This note follows an 80-residue minibinder modelled against a nucleotidyltransferase domain-containing protein from Candidatus Nanohaloarchaeota archaeon SVXNc. Structures and outcomes alike were computed, none were measured, and whether any design truly binds is unknown.

Target sequence: MYIASDEEIQEFADKATELLDGRVQKIILYGSYARNEHTPGSDIDLLILVDEKNGYDRERVSELAGKWFEERNLLFSPTVLEVQDFNEKLKAGYSFHENVDDEGIEI

Starting binder sequence: MIIDEIRRRLRRLKRRFLNRVPKAEDSLEGVIYYRKKLLKEFRKILNELQARGFDPSVLIRLMYKVFEKVINKFYDKLDS

Computed backbone of the complex, before any changes:
Amino acid sequence: MYIASDEEIQEFADKATELLDGRVQKIILYGSYARNEHTPGSDIDLLILVDEKNGYDRERVSELAGKWFEERNLLFSPTVLEVQDFNEKLKAGYSFHENVDDEGIEI
Amino acid sequence: MIIDEIRRRLRRLKRRFLNRVPKAEDSLEGVIYYRKKLLKEFRKILNELQARGFDPSVLIRLMYKVFEKVINKFYDKLDS
């Protein structure tokens, strides 16, 4: 089982940004990697915040994650959300969004 | 042989996860939960292939096809 370096995580984030045609406002690492509680085989949880979602964004990012799984044995778990939707739910007190805001690391 | 075995396992896995869609929490958290569970199952299959000396890349496309089919159903429920 493999643990991703900061450089490998940033490389994925850069490729995802390129893939989404400049609509990415920020990418947030969260979950066990952000808490420094990850172990070999832990998912790498990323939240990709975009201005406006495209109907194929989820599939494109999932395909990228699949290539990294195949080639590098790294389990990226990316989620694409609109920035406005994230901010609205954070203000409304949804626990997922509060947890990401509390522990997340912008990359 | 090994390919046929894995195809059958993936078919069973797909059916199992699709059967959960009506029961899943209708939220982003619910979709992420099942996505992570499915990735864990794929990890188990890949580890078994590697342990048996097989190149797991031959099945990645099939696993990805199953992944997209299943996860799209969970997202469709969220959007409905």

In the starting model, the binder's second and third helices lay against the target. On helix 2, Leu28, Glu29 and Ile32 met target Phe96, with Leu28 also on Leu81. Arg35 hydrogen-bonded to target Ser77, Thr79 and the backbone of Pro78, and Lys36 formed salt bridges with Asp43 and Asp45. Further along, Leu39 lay on Leu75, Arg43 reached Met1 and Asn73, and Phe42 and Leu46 packed against Phe69. On helix 3, Ile60 contacted Glu70, Tyr64 sat by Ser62 and Glu63, and Asn72 and Tyr75 met Arg58. Each candidate below carried one or more mutations and was compared with the best design so far.

### Candidate 1: Ile32Gln

Binding to the target under Ile32Gln was predicted to be impaired, and the starting design stayed in place. Ile32, on helix 2, had packed against target Phe96. The model gave no reliable placement for Gln32, so its contacts could not be read. A likely reason is that a polar amide suits this aromatic neighbor less well than a nonpolar side chain.

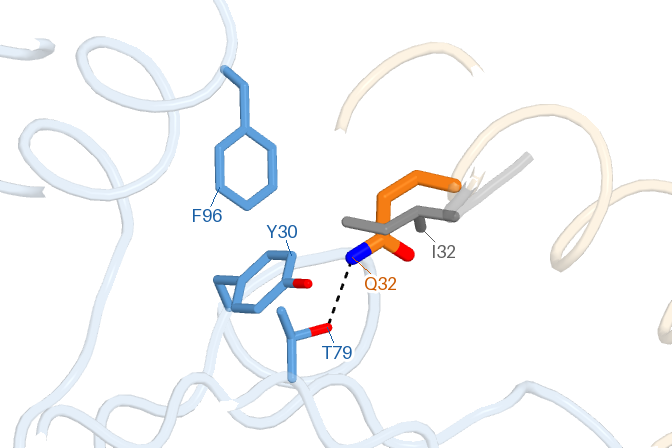
Close-up of Ile32Gln, with the old side chain in gray, the new one in orange and target residues Tyr30, Thr79 and Phe96 in blue. Here and below, any dashes link polar atoms that lie close in one sampled model; some don't hold up in repeat predictions, and the text doesn't count them.

### Candidate 2: Tyr64Trp

Consider Tyr64Trp, on helix 3. Relative to the starting design, the predicted affinity of this binder for the target was raised, and the mutation was carried forward. Tyr64 had hydrogen-bonded to the backbone of target Glu59 and Glu63 and packed on Ser62 and Glu63. Trp64 gave up those contacts and packed on Ala65, Gly66 and Phe69 instead. The larger aromatic surface probably suited this less polar patch. Elsewhere, Arg43 gained a salt bridge with target Asp43, while Phe42 lost its contact with Phe69.

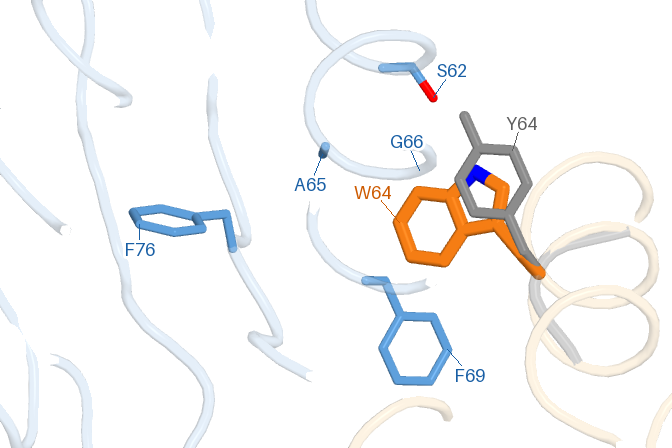
Close-up of Tyr64Trp, with the old binder laid onto the new pose and target residues Ser62, Ala65, Gly66, Phe69 and Phe76 drawn.

### Candidate 3: Leu28Gly, Leu39Ala and Arg61Lys

Taken together, Leu28Gly, Leu39Ala and Arg61Lys appeared to disfavor binding strongly in the predictions, and none was kept. In the best design so far, Leu28 packed on target Thr79 and Leu81, Leu39 on Asp43, and Arg61 paired with Glu70. The new complex was modelled too uncertainly to assign replacement contacts. Two of the mutations removed nonpolar bulk, which may have contributed, but the three effects cannot be separated.

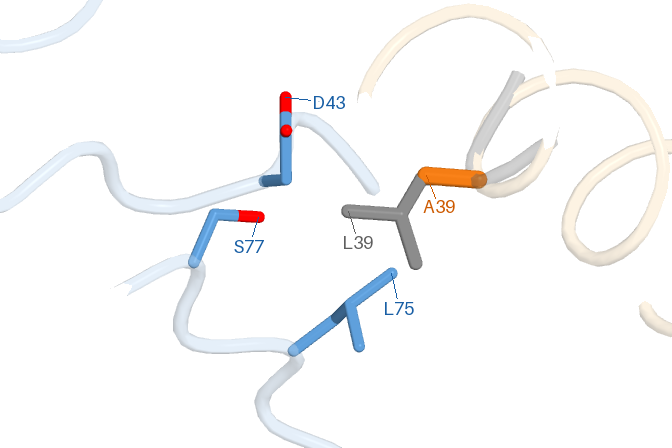
Close-up of Leu39Ala, with target residues Asp43, Leu75 and Ser77 drawn.

### Candidate 4: Leu28Tyr

Binding to the target under Leu28Tyr was predicted to be impaired, so Leu28 was retained. Leu28 had packed on target Thr79 and Leu81. Tyr28 still met Leu81 and added a hydrogen bond to Lys53, but lost Thr79. The new polar contact apparently did not make up for the poorer fit of a bulkier side chain.

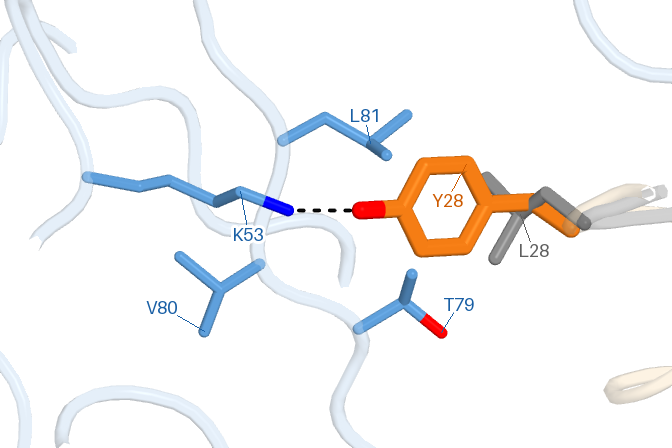
Close-up of Leu28Tyr, with target residues Lys53, Thr79, Val80 and Leu81 drawn.

### Candidate 5: Arg35His

Consider Arg35His, in the middle of helix 2. Relative to the best design so far, the predicted affinity of this binder for the target was lowered by a large margin, and the mutation was dropped. Arg35 had hydrogen-bonded to target Ser77, Thr79 and the backbone of Pro78. No dependable pose emerged for His35. Its shorter side chain probably could not sustain the same set of hydrogen bonds.

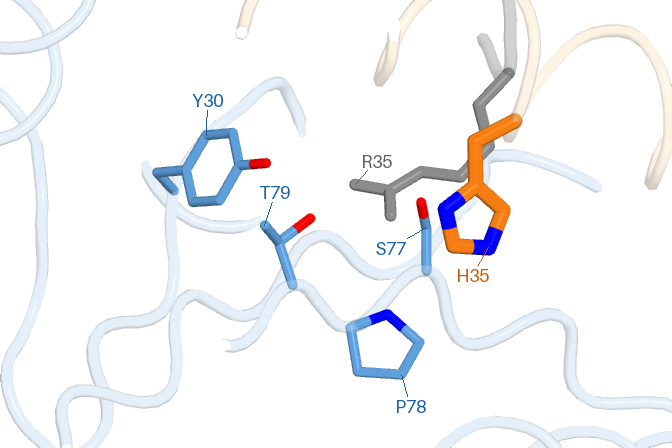
Close-up of Arg35His, with target residues Tyr30, Ser77, Pro78 and Thr79 drawn.

### Candidate 6: Arg35Phe

Taken on its own, Arg35Phe appeared to disfavor binding, again by a large predicted margin, and Arg35 remained. The contacts at stake were the same hydrogen bonds to target Ser77, Thr79 and the Pro78 backbone. The pose of Phe35 was unreliable, but a phenyl ring has no polar group with which to replace them, which is the likely reason for the loss.

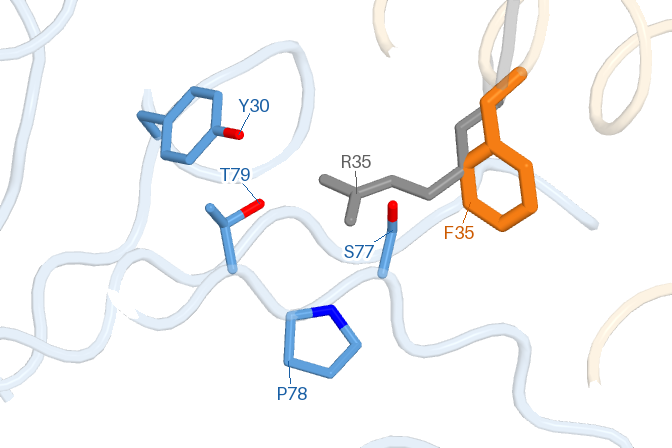
Close-up of Arg35Phe, with the variant laid onto the earlier design's pose and target residues Tyr30, Ser77, Pro78 and Thr79 drawn.

### Candidate 7: Leu39Phe

Binding to the target under Leu39Phe was predicted to be improved, and the mutation joined Tyr64Trp in the best design so far. Leu39, on helix 2, had packed only on target Asp43. Phe39 kept that contact and added Leu75 and Ser77. The larger nonpolar side chain probably covered more of this surface.

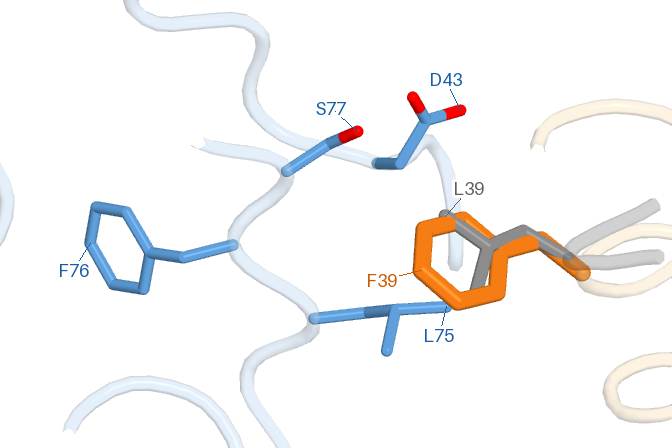
Close-up of Leu39Phe, with target residues Asp43, Leu75, Phe76 and Ser77 drawn.

### Candidate 8: Gln50Glu

Consider Gln50Glu, toward the end of helix 2. Relative to the best design so far, the predicted affinity of this binder for the target was neither raised nor lowered, and Gln50 was kept. Gln50 had made only slight contact with target Met1, whereas Glu50 hydrogen-bonded to its backbone. That extra bond, at the margin of the interface, seemingly counted for little.

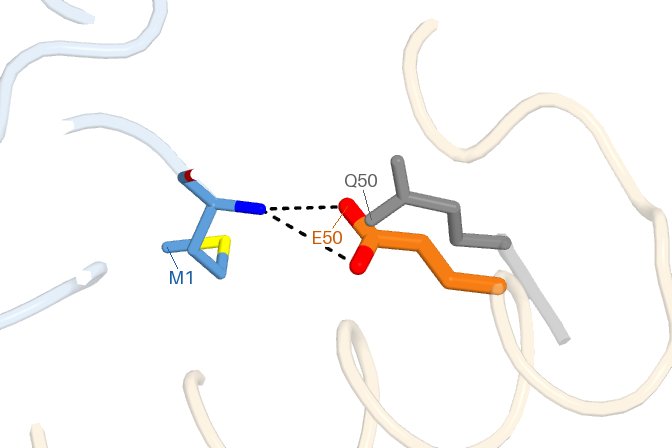
Close-up of Gln50Glu, with target residue Met1 drawn.

### Candidate 9: Trp64Phe

Taken on its own, Trp64Phe appeared to disfavor binding in the predictions, and Trp64 stayed. Trp64 had packed on target Ala65, Gly66 and Phe69. Phe64 met Ser62 and Gly66 only, in keeping with its smaller aromatic surface. Contacts on helix 2 were also lost, including the salt bridge between binder Arg43 and target Asp43.

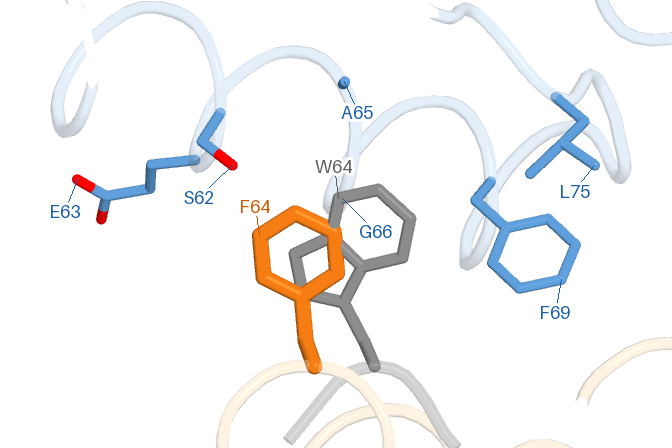
Close-up of Trp64Phe, with target residues Ser62, Glu63, Ala65, Gly66, Phe69 and Leu75 drawn.

### Candidate 10: Leu28Phe

Binding to the target under Leu28Phe was predicted to be impaired, and the mutation was not carried forward. Leu28 and Phe28 both packed on target Thr79, Leu81 and Phe96, so the direct contacts do not explain the result. The one recorded loss was nearby, where binder Ile32 no longer packed on Phe96. The bulkier ring may have disturbed that neighbor.

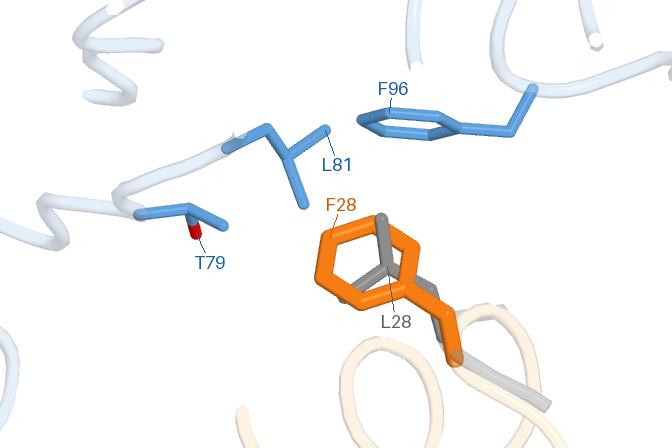
Close-up of Leu28Phe, with target residues Thr79, Leu81 and Phe96 drawn.

### Candidate 11: Arg43Leu, Gln50Phe and Trp64Ile

Consider Arg43Leu, Gln50Phe and Trp64Ile together. Relative to the best design so far, the predicted affinity of this binder for the target was lowered by a large margin, and all three were discarded. Arg43 had paired with target Asp43, Gln50 had grazed Met1, and Trp64 had covered Ala65, Gly66 and Phe69. The modelled pose was too doubtful to show what replaced them. Loss of a charge pair and of a large aromatic may both have mattered, but the shares are unknown.

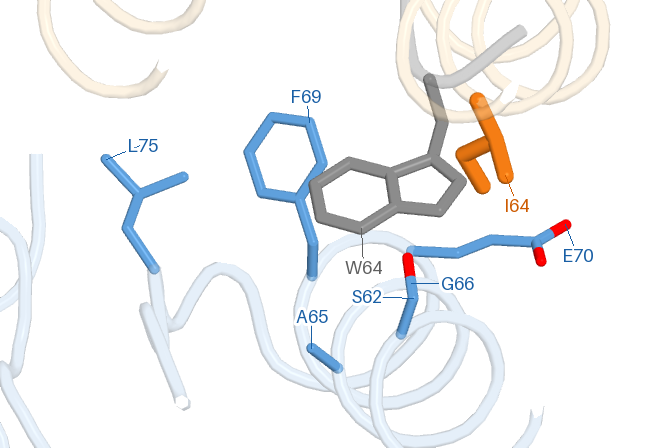
Close-up of Trp64Ile, with target residues Ser62, Ala65, Gly66, Phe69, Glu70 and Leu75 drawn.

### Candidate 12: Arg35Glu and Glu68Arg

Taken together, Arg35Glu and Glu68Arg appeared to disfavor binding by a large predicted margin, and neither was kept. Glu35 held a hydrogen bond to target Ser77 but lost those to Thr79 and the Pro78 backbone. On helix 3, residue 68 touched the target only lightly before and after. The lost hydrogen bonds are a plausible cause, though the pair was not separated.

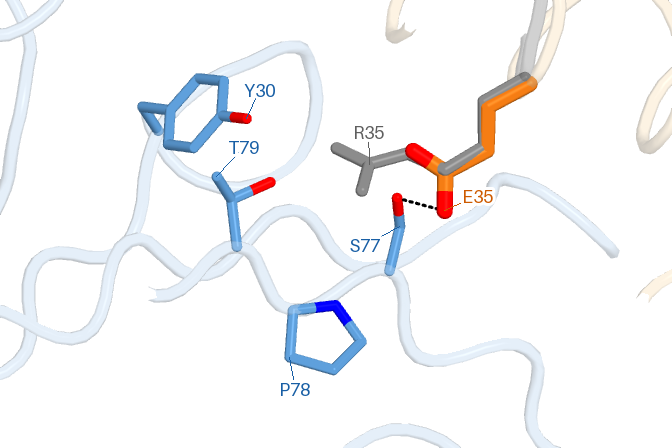
Close-up of Arg35Glu, with target residues Tyr30, Ser77, Pro78 and Thr79 drawn.

### Candidate 13: Glu29Asn

Binding to the target under Glu29Asn was predicted to be impaired, and Glu29 was retained. Glu29, on helix 2, had hydrogen-bonded to target Ser95 and the backbone of Phe96 while packing on Phe96. Asn29 only brushed both residues, probably because its side chain is shorter. Binder Asn72 also lost its hydrogen bond to Arg58.

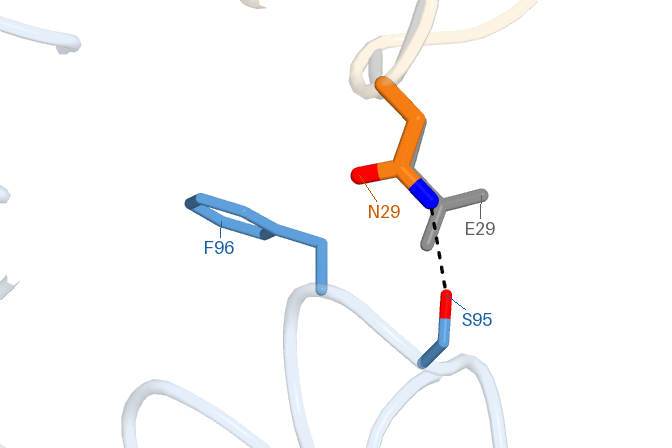
Close-up of Glu29Asn, with target residues Ser95 and Phe96 drawn.

### Candidate 14: Arg43Glu and Leu46Tyr

Consider Arg43Glu and Leu46Tyr together. Relative to the best design so far, the predicted affinity of this binder for the target was neither raised nor lowered, and the earlier residues stayed. Glu43 still packed on target Gly41 but lost the salt bridge with Asp43. Tyr46 kept Met1, gave up Phe69, and gained packing and a hydrogen bond with Asn73. The gain may have offset the loss, but the pair does not show this directly.

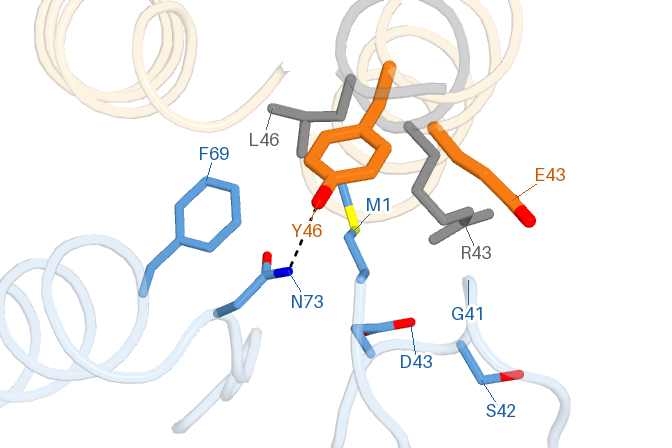
Close-up of Arg43Glu and Leu46Tyr, with target residues Met1, Gly41, Ser42, Asp43, Phe69 and Asn73 drawn.

### Candidate 15: Asp76Arg and Asp79Pro

Taken together, Asp76Arg and Asp79Pro appeared to be binding-neutral in the predictions, and neither was adopted. Both aspartates, near the end of helix 3, had only skimmed target Arg58, and their replacements held no lasting contact. With so little there to lose, a small effect is unsurprising.

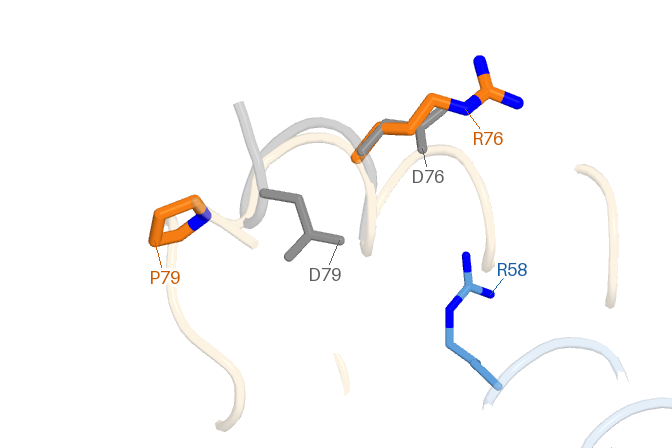
Close-up of Asp79Pro and Asp76Arg, with target residue Arg58 drawn.

### Candidate 16: Leu28Ile, Phe54Ile and Arg61Gln

Binding to the target under Leu28Ile, Phe54Ile and Arg61Gln was predicted to be improved, and all three were carried forward. Ile28 kept target Thr79 and Leu81 but not Phe96. Residue 54, in a loop, had no steady target contact before or after. Gln61 exchanged a salt bridge with Glu70 for a hydrogen bond. These contacts do not explain the gain, and no single mutation can be credited.

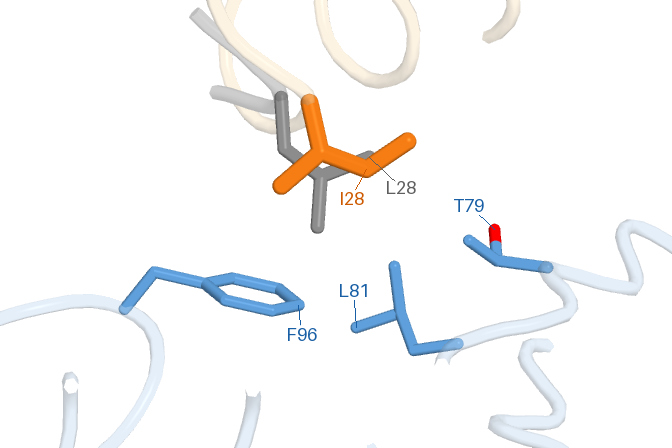
Close-up of Leu28Ile, with target residues Thr79, Leu81 and Phe96 drawn.

### Candidate 17: Lys36Arg and Ile60Ala

Consider Lys36Arg and Ile60Ala together. Relative to the best design so far, the predicted affinity of this binder for the target was raised, and both were kept. Arg36 only grazed target Asp43, where Lys36 had bridged Asp43 and Asp45. Ala60, though smaller, still packed on Phe69 and Glu70. Elsewhere, Arg43 gained packing on Leu75 and Glu68 a hydrogen bond to Ser62. Those gains may have helped, but the two mutations were not tested apart.

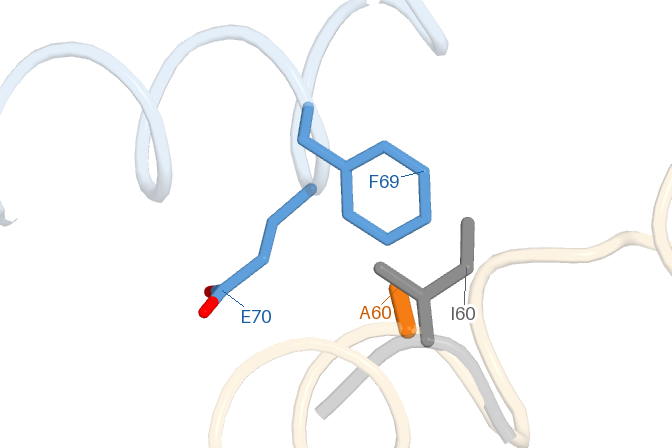
Close-up of Ile60Ala, with target residues Phe69 and Glu70 drawn.

### The final design

This last candidate was the best overall, predicted to be far better than the starting design. It combined Leu28Ile, Lys36Arg, Leu39Phe, Phe54Ile, Ile60Ala, Arg61Gln and Tyr64Trp.

Final binder sequence: MIIDEIRRRLRRLKRRFLNRVPKAEDSIEGVIYYRRKLFKEFRKILNELQARGIDPSVLAQLMWKVFEKVINKFYDKLDS

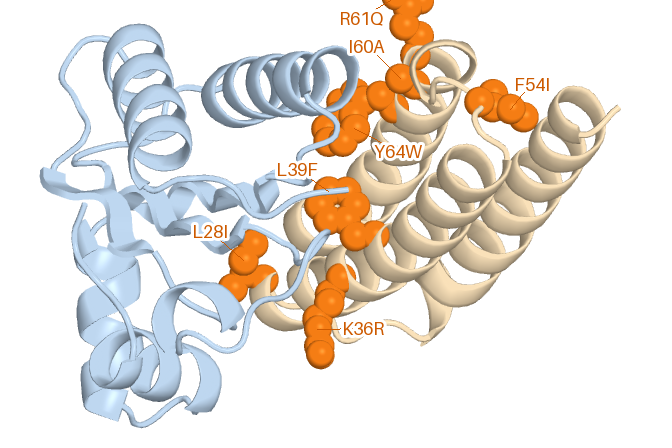
The whole final complex, with the target in pale blue, the binder in pale orange and the side chains that differ from the start as orange spheres.

### What this target wants from a binder

The predictions most clearly favor arginine at position 35, facing target Ser77, Pro78 and Thr79. Histidine and phenylalanine each brought a large predicted loss there, as did glutamate alongside a second mutation. Position 64 favors tryptophan over target Ala65, Gly66 and Phe69: tyrosine and phenylalanine both ranked below it, and isoleucine appeared only in a failed triple.

Position 39 favors phenylalanine over leucine, reaching Asp43, Leu75 and Ser77. Position 28 favors a nonpolar, nonaromatic side chain against Thr79 and Leu81. Tyrosine and phenylalanine were predicted to be worse than leucine, while isoleucine came in with a favorable group and is not proven better by itself. Beside Phe96, the predictions favor keeping isoleucine at 32 over glutamine, and glutamate at 29 over the shorter asparagine.

Other positions call for more caution. Arg43 pairs with target Asp43, yet glutamate was tolerated there alongside Leu46Tyr, so the salt bridge may not be essential. Alanine at 60 and glutamine at 61 are compatible with the best design, without separate credit. Gln50Glu and the paired changes at 76 and 79 made little predicted difference, so the outer edge seems a poor place to seek gains. Above all, the predictions advise against giving up Arg35's hydrogen bonds or trimming the aromatic surface at 64.